# Matching a helical minibinder to a greasy, charged patch on molybdopterin synthase

The difficulty with this site is that it wants two kinds of chemistry at once. The target is the catalytic subunit of molybdopterin synthase from Bilateria, an enzyme that helps make the molybdenum cofactor. Its patch has a nonpolar middle, with M55, P120 and W122 close together and Y52 at one side. Around that sit lysines (K58 and K62) and acids (E48, E50, D118 and E137). A binder has to cover the greasy part without stranding charge there, and put the right sign opposite each charged group.

Target: MDFVRLSKDKLCVESIYNMVCSAEFGAVSLFVGTTRDNFEGKTVTKLEYEAYEQMAVKSLQKICHDIRGKFDVGNIAIFHRLGDVPIKEASVIIAISAVHRASALKAVPYAIDSLKADVPIWKKEIYEDGYQSEWKENSECMWSTKNK

The starting design was a 79-residue helical minibinder. Helix 2 supplied most of the contacts, including I23, L24, H27 and F30, while helix 3 faced the target's lysines with D38, L39 and D42.

Starting binder: MSEAHRAVERLAKEFGASRRNLILMKHIVFLLRKEDYDLFEDGIKEIEYELRRAGKERLLRRFMEVLAEEYREVKRRRR

A model of the two together, with the target as the first chain:
Amino acid sequence: MDFVRLSKDKLCVESIYNMVCSAEFGAVSLFVGTTRDNFEGKTVTKLEYEAYEQMAVKSLQKICHDIRGKFDVGNIAIFHRLGDVPIKEASVIIAISAVHRASALKAVPYAIDSLKADVPIWKKEIYEDGYQSEWKENSECMWSTKNK
Amino acid sequence: MSEAHRAVERLAKEFGASRRNLILMKHIVFLLRKEDYDLFEDGIKEIEYELRRAGKERLLRRFMEVLAEEYREVKRRRR
């Protein structure tokens, strides 16, 4: 079963883990992407995430389909937070169960790499120095700073 | 980055596209190159709506020309 969600609420690892658990599966593999306090030598206070939400959900569902074509997995959960994600908090949680560990362990890197490559979700770093925050946008907006 | 992506960046600069619209236009090029036509059509509907509401019809026409050229390139590479 596939569980894909975009949410402005704080993500909960335990609840997402429980969604993919089943008596027939012997492994769950997890990835949790969190906000670091640094980027390019500057202090980050939070990340802000935006998306084309309907397109992002469809893209995540296609990633789940692709995973099942490549790996023998049980349940798949992919949750991404939108809006503000403070330091240490999770922006993304991926949980994948399987009968045996090999499929679960291999599927998770594939899932996060596919998400970052294919899904229309973008971010900006919010810096401690308010001056720098006004000049720095998310990675998808680097092109506007380059054009100056 | 493809020639089509570079063309989109040039158009966004020329016409003053919003950050959100630039991101979507680049994503549409990615979807076309991946031949994900289901999501590509969704992206087209969204960018048409947003650019027309913003009064940026010329940008929309120029973007569609970039897509038409890229589509021909995609089909040429399938041989």

All the structures here are models, and the binding effects are estimates drawn from them that nobody has yet checked at the bench. Each variant below is compared with the template, meaning the best design up to that point.

## Y52, M55 and the helices facing them

The first mutation was R20E, on helix 2. The predicted binding outcome, with the starting design as the point of comparison, was a gain, so E20 became part of the template. The original R20 had lain against the target's Y52, hydrogen bonding to it through both its backbone and its side chain. E20 hardly reached Y52 at all. The whole pose moved, though, and the binder's R19 picked up a salt bridge with the target's E50. With so much changing together, the contacts don't show why losing the Y52 interaction paid off.

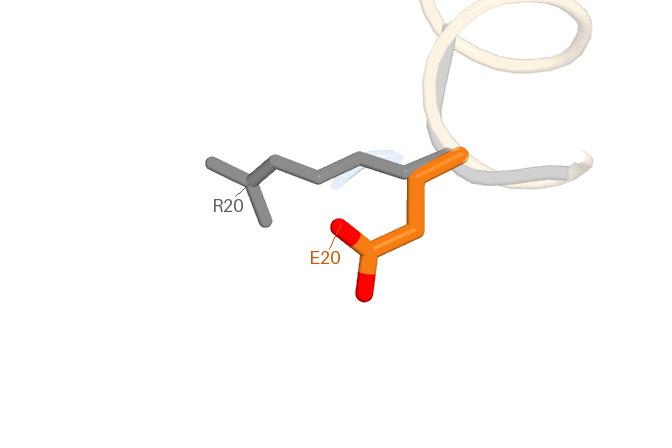
R20E with the old binder laid onto the new pose, old side chain in gray and new one in orange; target residues are blue in these close-ups, but none is near enough to be drawn here. These views use one predicted model apiece and draw its polar contacts as dashes; the text follows the consensus of the predictions, so the two can differ.

Next came L31F, also on helix 2. With this mutation, the binder appeared in the model to bind the target much less tightly, and L31 was kept. The leucine had only grazed the target's M55, whereas the phenylalanine lay against both M55 and P120. Meanwhile the neighboring H27 left M55 and moved toward A51 and Y52, where its side chain hydrogen bonded to the backbone of Y52. A plausible reading is that the bulkier ring disturbed its neighbor, and that this cost more than the ring's own contacts returned.

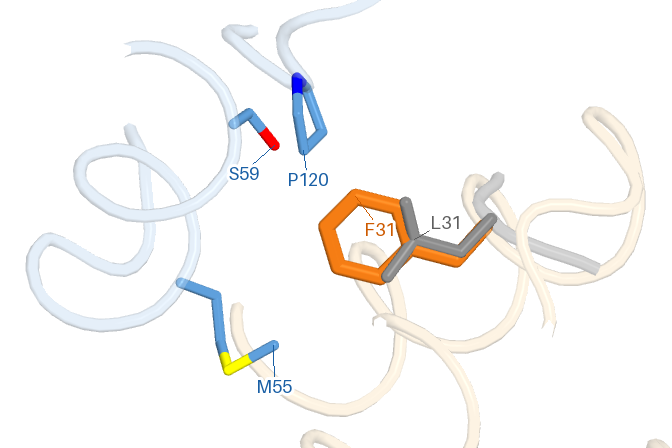
L31F, with the target's M55, S59 and P120.

E46S changed a residue on helix 3. According to the prediction, this variant bound the target far worse than the template, which therefore stayed the same. E46 had rested against the target's Y52 and hydrogen bonded to it. S46 held no lasting contact with the target. Serine is shorter and uncharged, so it probably just couldn't reach far enough to replace the glutamate.

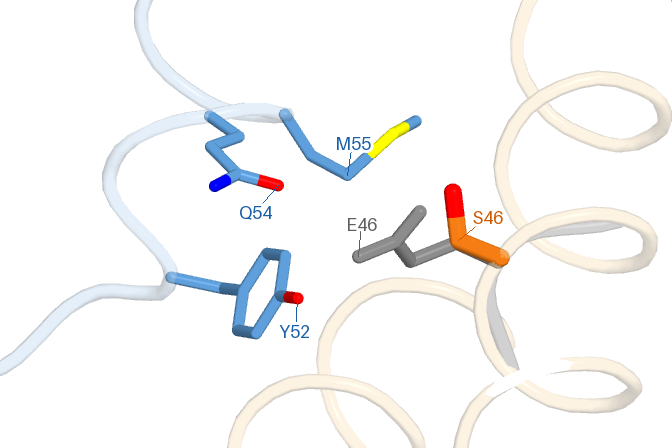
E46S, with the target's Y52, Q54 and M55.

## The wall formed by D118, P120 and W122

F30L was made on the face of helix 2 that looks toward this wall. The predicted binding outcome, set against the template, was a large loss, and F30 stayed. The phenylalanine had spread across the target's D118, P120 and E137, but the leucine kept only P120. The binder's H27 also lost its contact with A56. Leucine is smaller and has no aromatic ring, which likely left part of this surface uncovered.

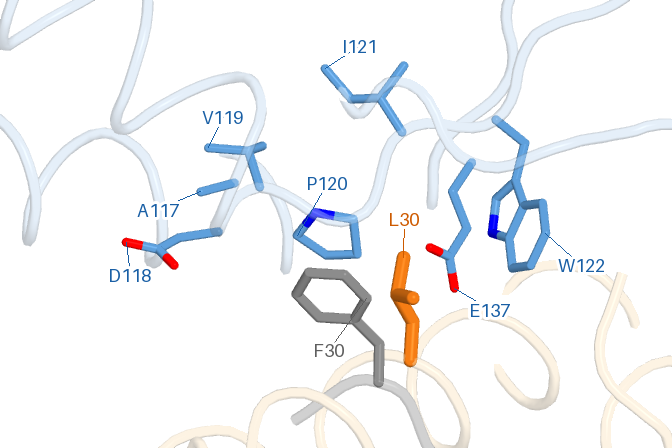
F30L, with the target's A117, D118, V119, P120, I121, W122 and E137.

K26V sat one helical turn before F30. With this mutation, the binder was predicted to bind the target less tightly, a plain loss, so K26 remained. Both side chains lay against the target's W122, so that contact alone can't account for the result. Elsewhere, F30 came away from E137, and K34 lost its side-chain hydrogen bond to the backbone of A117. Valine also gives up lysine's length and positive charge, which may matter at a site with several acids.

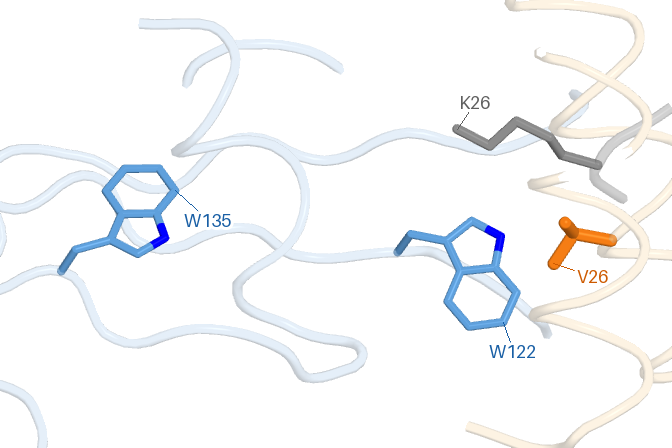
K26V, with the target's W122 and W135.

## From the target's lysines to the middle of helix 2

D42E was a conservative swap on helix 3, opposite the target's K58. According to the prediction, this variant bound the target about as well as the template, and D42 was retained. The aspartate had formed a salt bridge with K58 while also touching M55. The glutamate kept the salt bridge and lay along K58, but no longer met M55. Since both residues carry the same negative charge, it makes sense that the swap changed little.

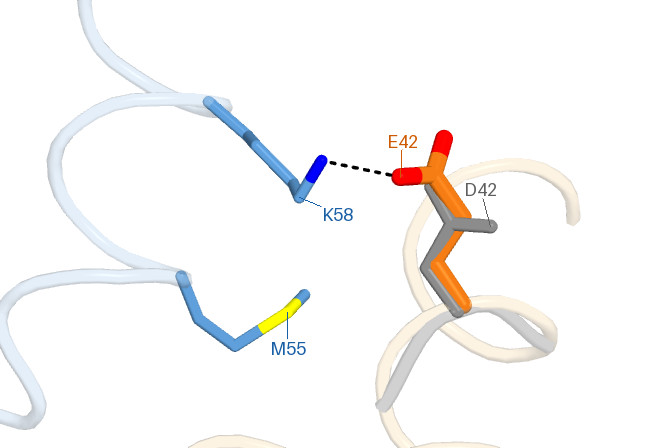
D42E, with the target's M55 and K58.

F30I returned to the wall with a different aliphatic side chain. The predicted binding outcome relative to the template was a loss, so the phenylalanine stayed again. I30 held on to the target's P120 and E137 and gained W122 and W143, but it let go of D118. Around it, the binder's I23 gained W122, H5 lost it, and K34 lost its hydrogen bond to the backbone of A117. New neighbors evidently didn't compensate here. Isoleucine, like leucine, lacks the flat aromatic ring, and that may be what this spot misses.

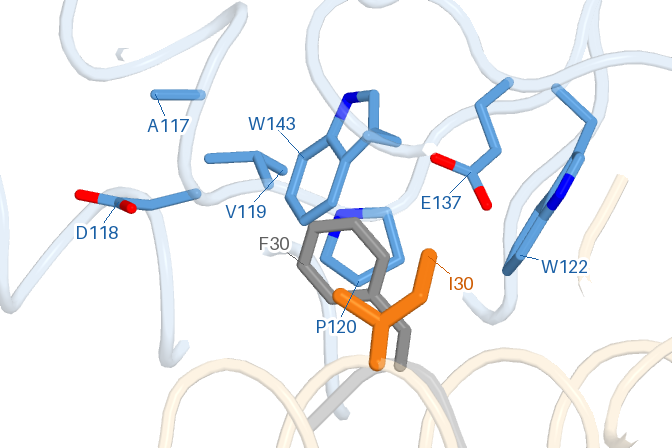
F30I, with the target's A117, D118, V119, P120, W122, E137 and W143.

H27E put an acid in the middle of helix 2. With this mutation, the binder appeared in the model to bind the target much less tightly, and H27 was kept. The histidine had covered the target's M55, A56 and P120. The glutamate stayed on P120 but otherwise turned to A51 and Y52, its side chain hydrogen bonding to the backbone of Y52. So it did find a polar partner, yet the prediction still fell sharply. The likely problem is a negative charge placed in a largely nonpolar pocket.

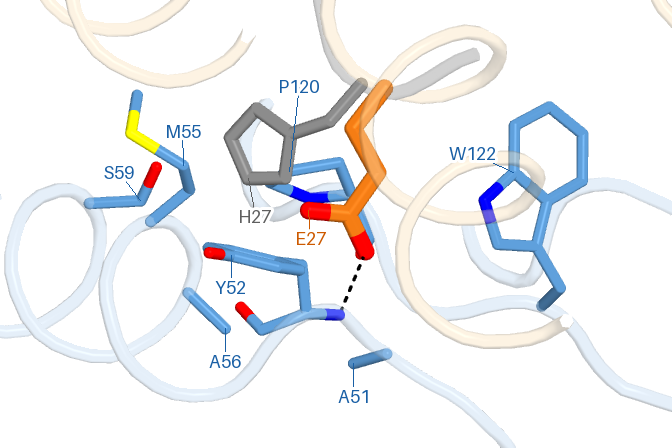
H27E, with the target's A51, Y52, M55, A56, S59, P120 and W122.

L39K was on helix 3, beside the target's lysines. According to the prediction, this variant bound the target far worse than the template, so L39 stayed in place. The leucine had lain against K58. The lysine made only glancing contact with M55, S59 and K62, while the binder's D36 lost its salt bridge with K62 and D42 came off M55. Bringing a third positive charge up to K58 and K62 probably caused repulsion where the leucine had caused none.

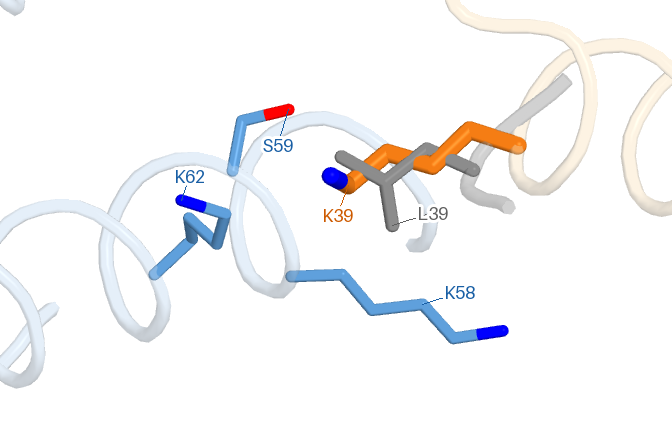
L39K, with the target's K58, S59 and K62.

## Two glutamates near the Y52 side

E50Y changed the binder's own E50, on helix 3, which shouldn't be confused with the target's E50. The predicted binding outcome, judged against the template, was a large loss, and the glutamate remained. It had only brushed the target's Y52, so there was little direct contact to lose. The model couldn't settle on a dependable placement for the tyrosine variant, which means there are no new contacts to read and no contact-based explanation to offer.

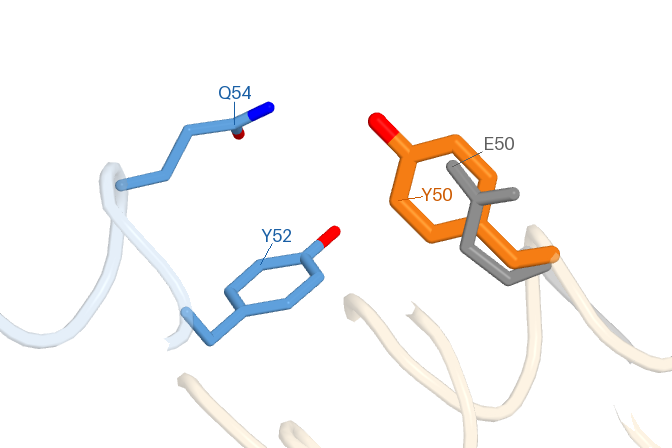
E50Y laid onto the earlier design's pose, with the target's Y52 and Q54.

E20L replaced the glutamate that R20E had brought in. With this mutation, the binder was predicted to bind the target much less tightly, so E20 stayed. Here too, the old side chain had only skimmed Y52, and the variant's docked position was too uncertain to interpret. Leucine trades a charge for a greasy surface, but the models don't show how that produced the drop.

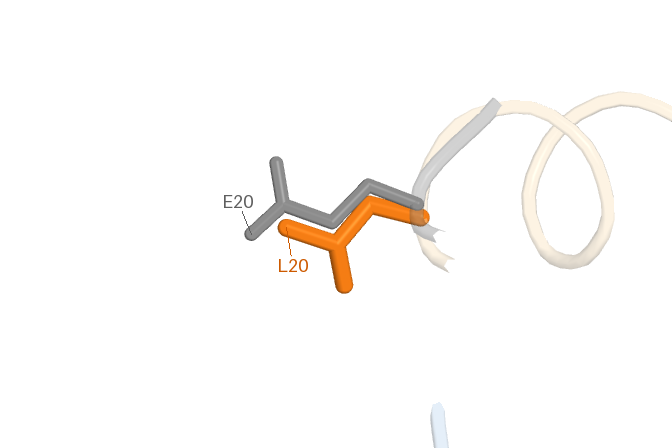
E20L laid onto the earlier design's pose, with no target residue near enough to be drawn.

## Position 27 and its neighbors

H27T came back to the middle of helix 2. According to the prediction, this variant bound the target better than the template, and it became the new one, now carrying both E20 and T27. The threonine kept the contacts with the target's M55 and P120, gave up A56 and gained W122. Nearby, F30 added V119 and W122, although K34 lost its salt bridge with D118. Threonine is small and uncharged, which probably suits this crowded, mostly nonpolar spot and may leave F30 more room.

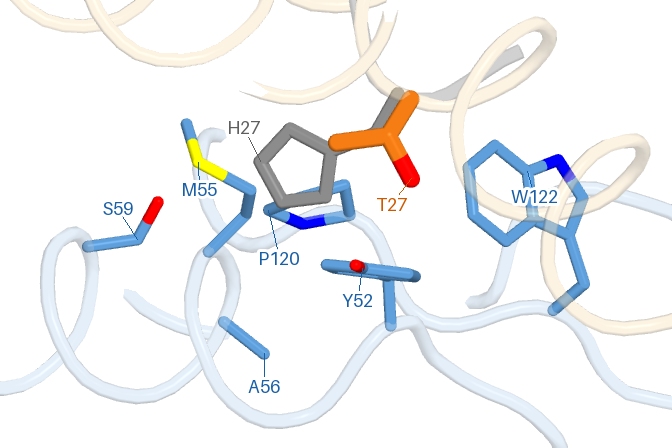
H27T, with the target's Y52, M55, A56, S59, P120 and W122.

L31F was then made again, this time beside T27. The predicted binding outcome, with the new template as the comparison, was a wash, so L31 was kept. The leucine had skimmed M55 and S59, and the phenylalanine again settled against M55 and P120. No shift in a neighboring side chain was seen this time. That fits the idea that the earlier penalty came from disturbing H27, though it doesn't prove it.

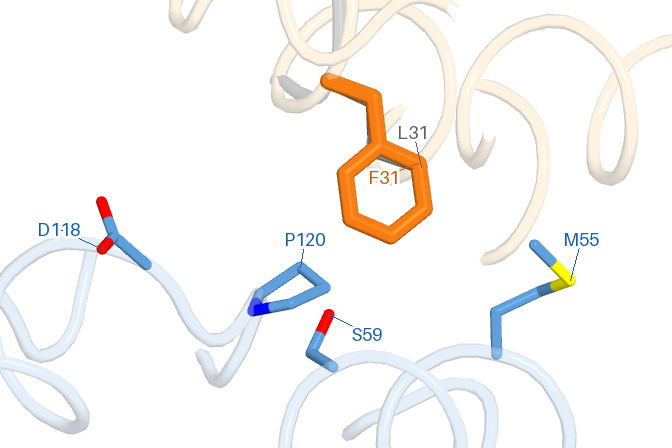
L31F beside T27, with the target's M55, S59, D118 and P120.

F30L was also repeated in the new template. With this mutation, the binder appeared in the model to bind the target less tightly, a plain loss, and F30 stayed. The phenylalanine had reached D118, V119, P120, W122 and E137, while the leucine lost D118 and V119. K34 moved against D118, but R19 lost its salt bridge with the target's E48. As before, the smaller side chain without a ring probably covered the wall less fully.

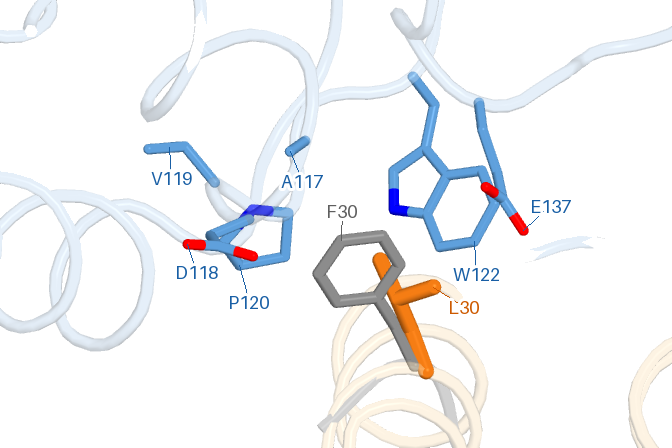
F30L in the T27 template, with the target's A117, D118, V119, P120, W122 and E137.

D42E was likewise retried. According to the prediction, this variant bound the target no differently from the template, to within a small margin, and D42 was retained. Once more the salt bridge with K58 survived and the contact with M55 did not. The shared negative charge remains the simplest explanation for so little change.

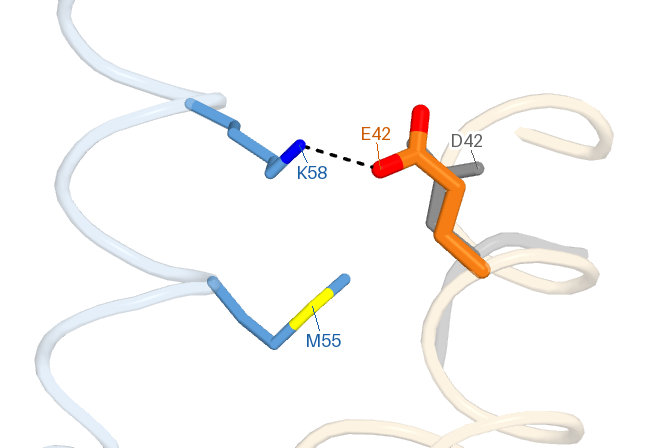
D42E in the T27 template, with the target's M55 and K58.

T27Q tested a longer polar side chain at position 27. The predicted binding outcome against the template was a large loss, so T27 stayed. The glutamine touched the same target residues as the threonine, M55, P120 and W122, so the contacts don't explain the drop. Its extra length and polarity may simply fit poorly there.

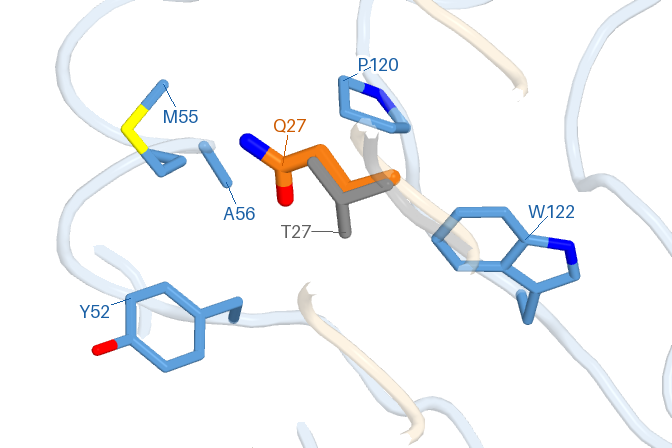
T27Q, with the target's Y52, M55, A56, P120 and W122.

The best design overall was therefore the starting binder with R20E + H27T, predicted to bind far better than the original.

Final binder: MSEAHRAVERLAKEFGASRENLILMKTIVFLLRKEDYDLFEDGIKEIEYELRRAGKERLLRRFMEVLAEEYREVKRRRR

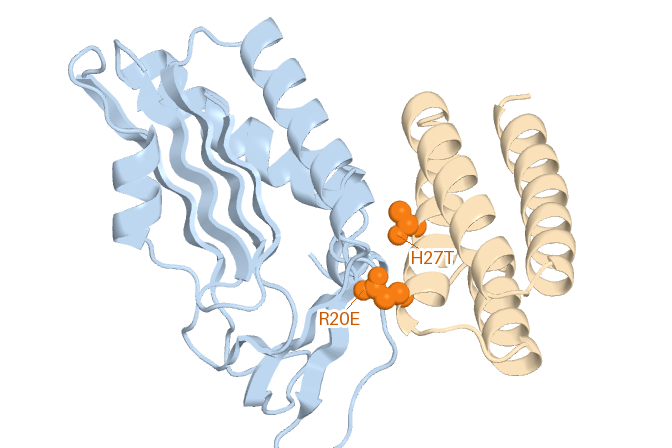
The whole final complex, with the target in pale blue, the binder in pale orange, and the side chains that differ from the start shown as orange spheres.

## What this target wants from a binder

The predictions favor a helix whose center is nonpolar and closely fitted. Position 30 calls for phenylalanine against D118, P120 and W122, since leucine and isoleucine both came out worse. Position 27 favors something small: threonine beat histidine, while glutamate and glutamine were both strongly disfavored. Position 31 matters less by itself, but phenylalanine looked costly beside H27 and neutral beside T27.

Around that center, charge should complement the target. An acid at position 42 suits K58, and aspartate and glutamate served about equally well. Position 39 favors leucine over lysine, so avoid adding positive charge near K58 and K62. Glutamate at position 46 is worth keeping for Y52, and lysine was preferred to valine at position 26, near W122 and the target's acids.

Glutamate was also favored at positions 20 and 50 of the binder, but the models don't make clear why. R19, I23, L24, K34 and D36 contact the target in the final model too, but they were never varied, so their importance is only suggested.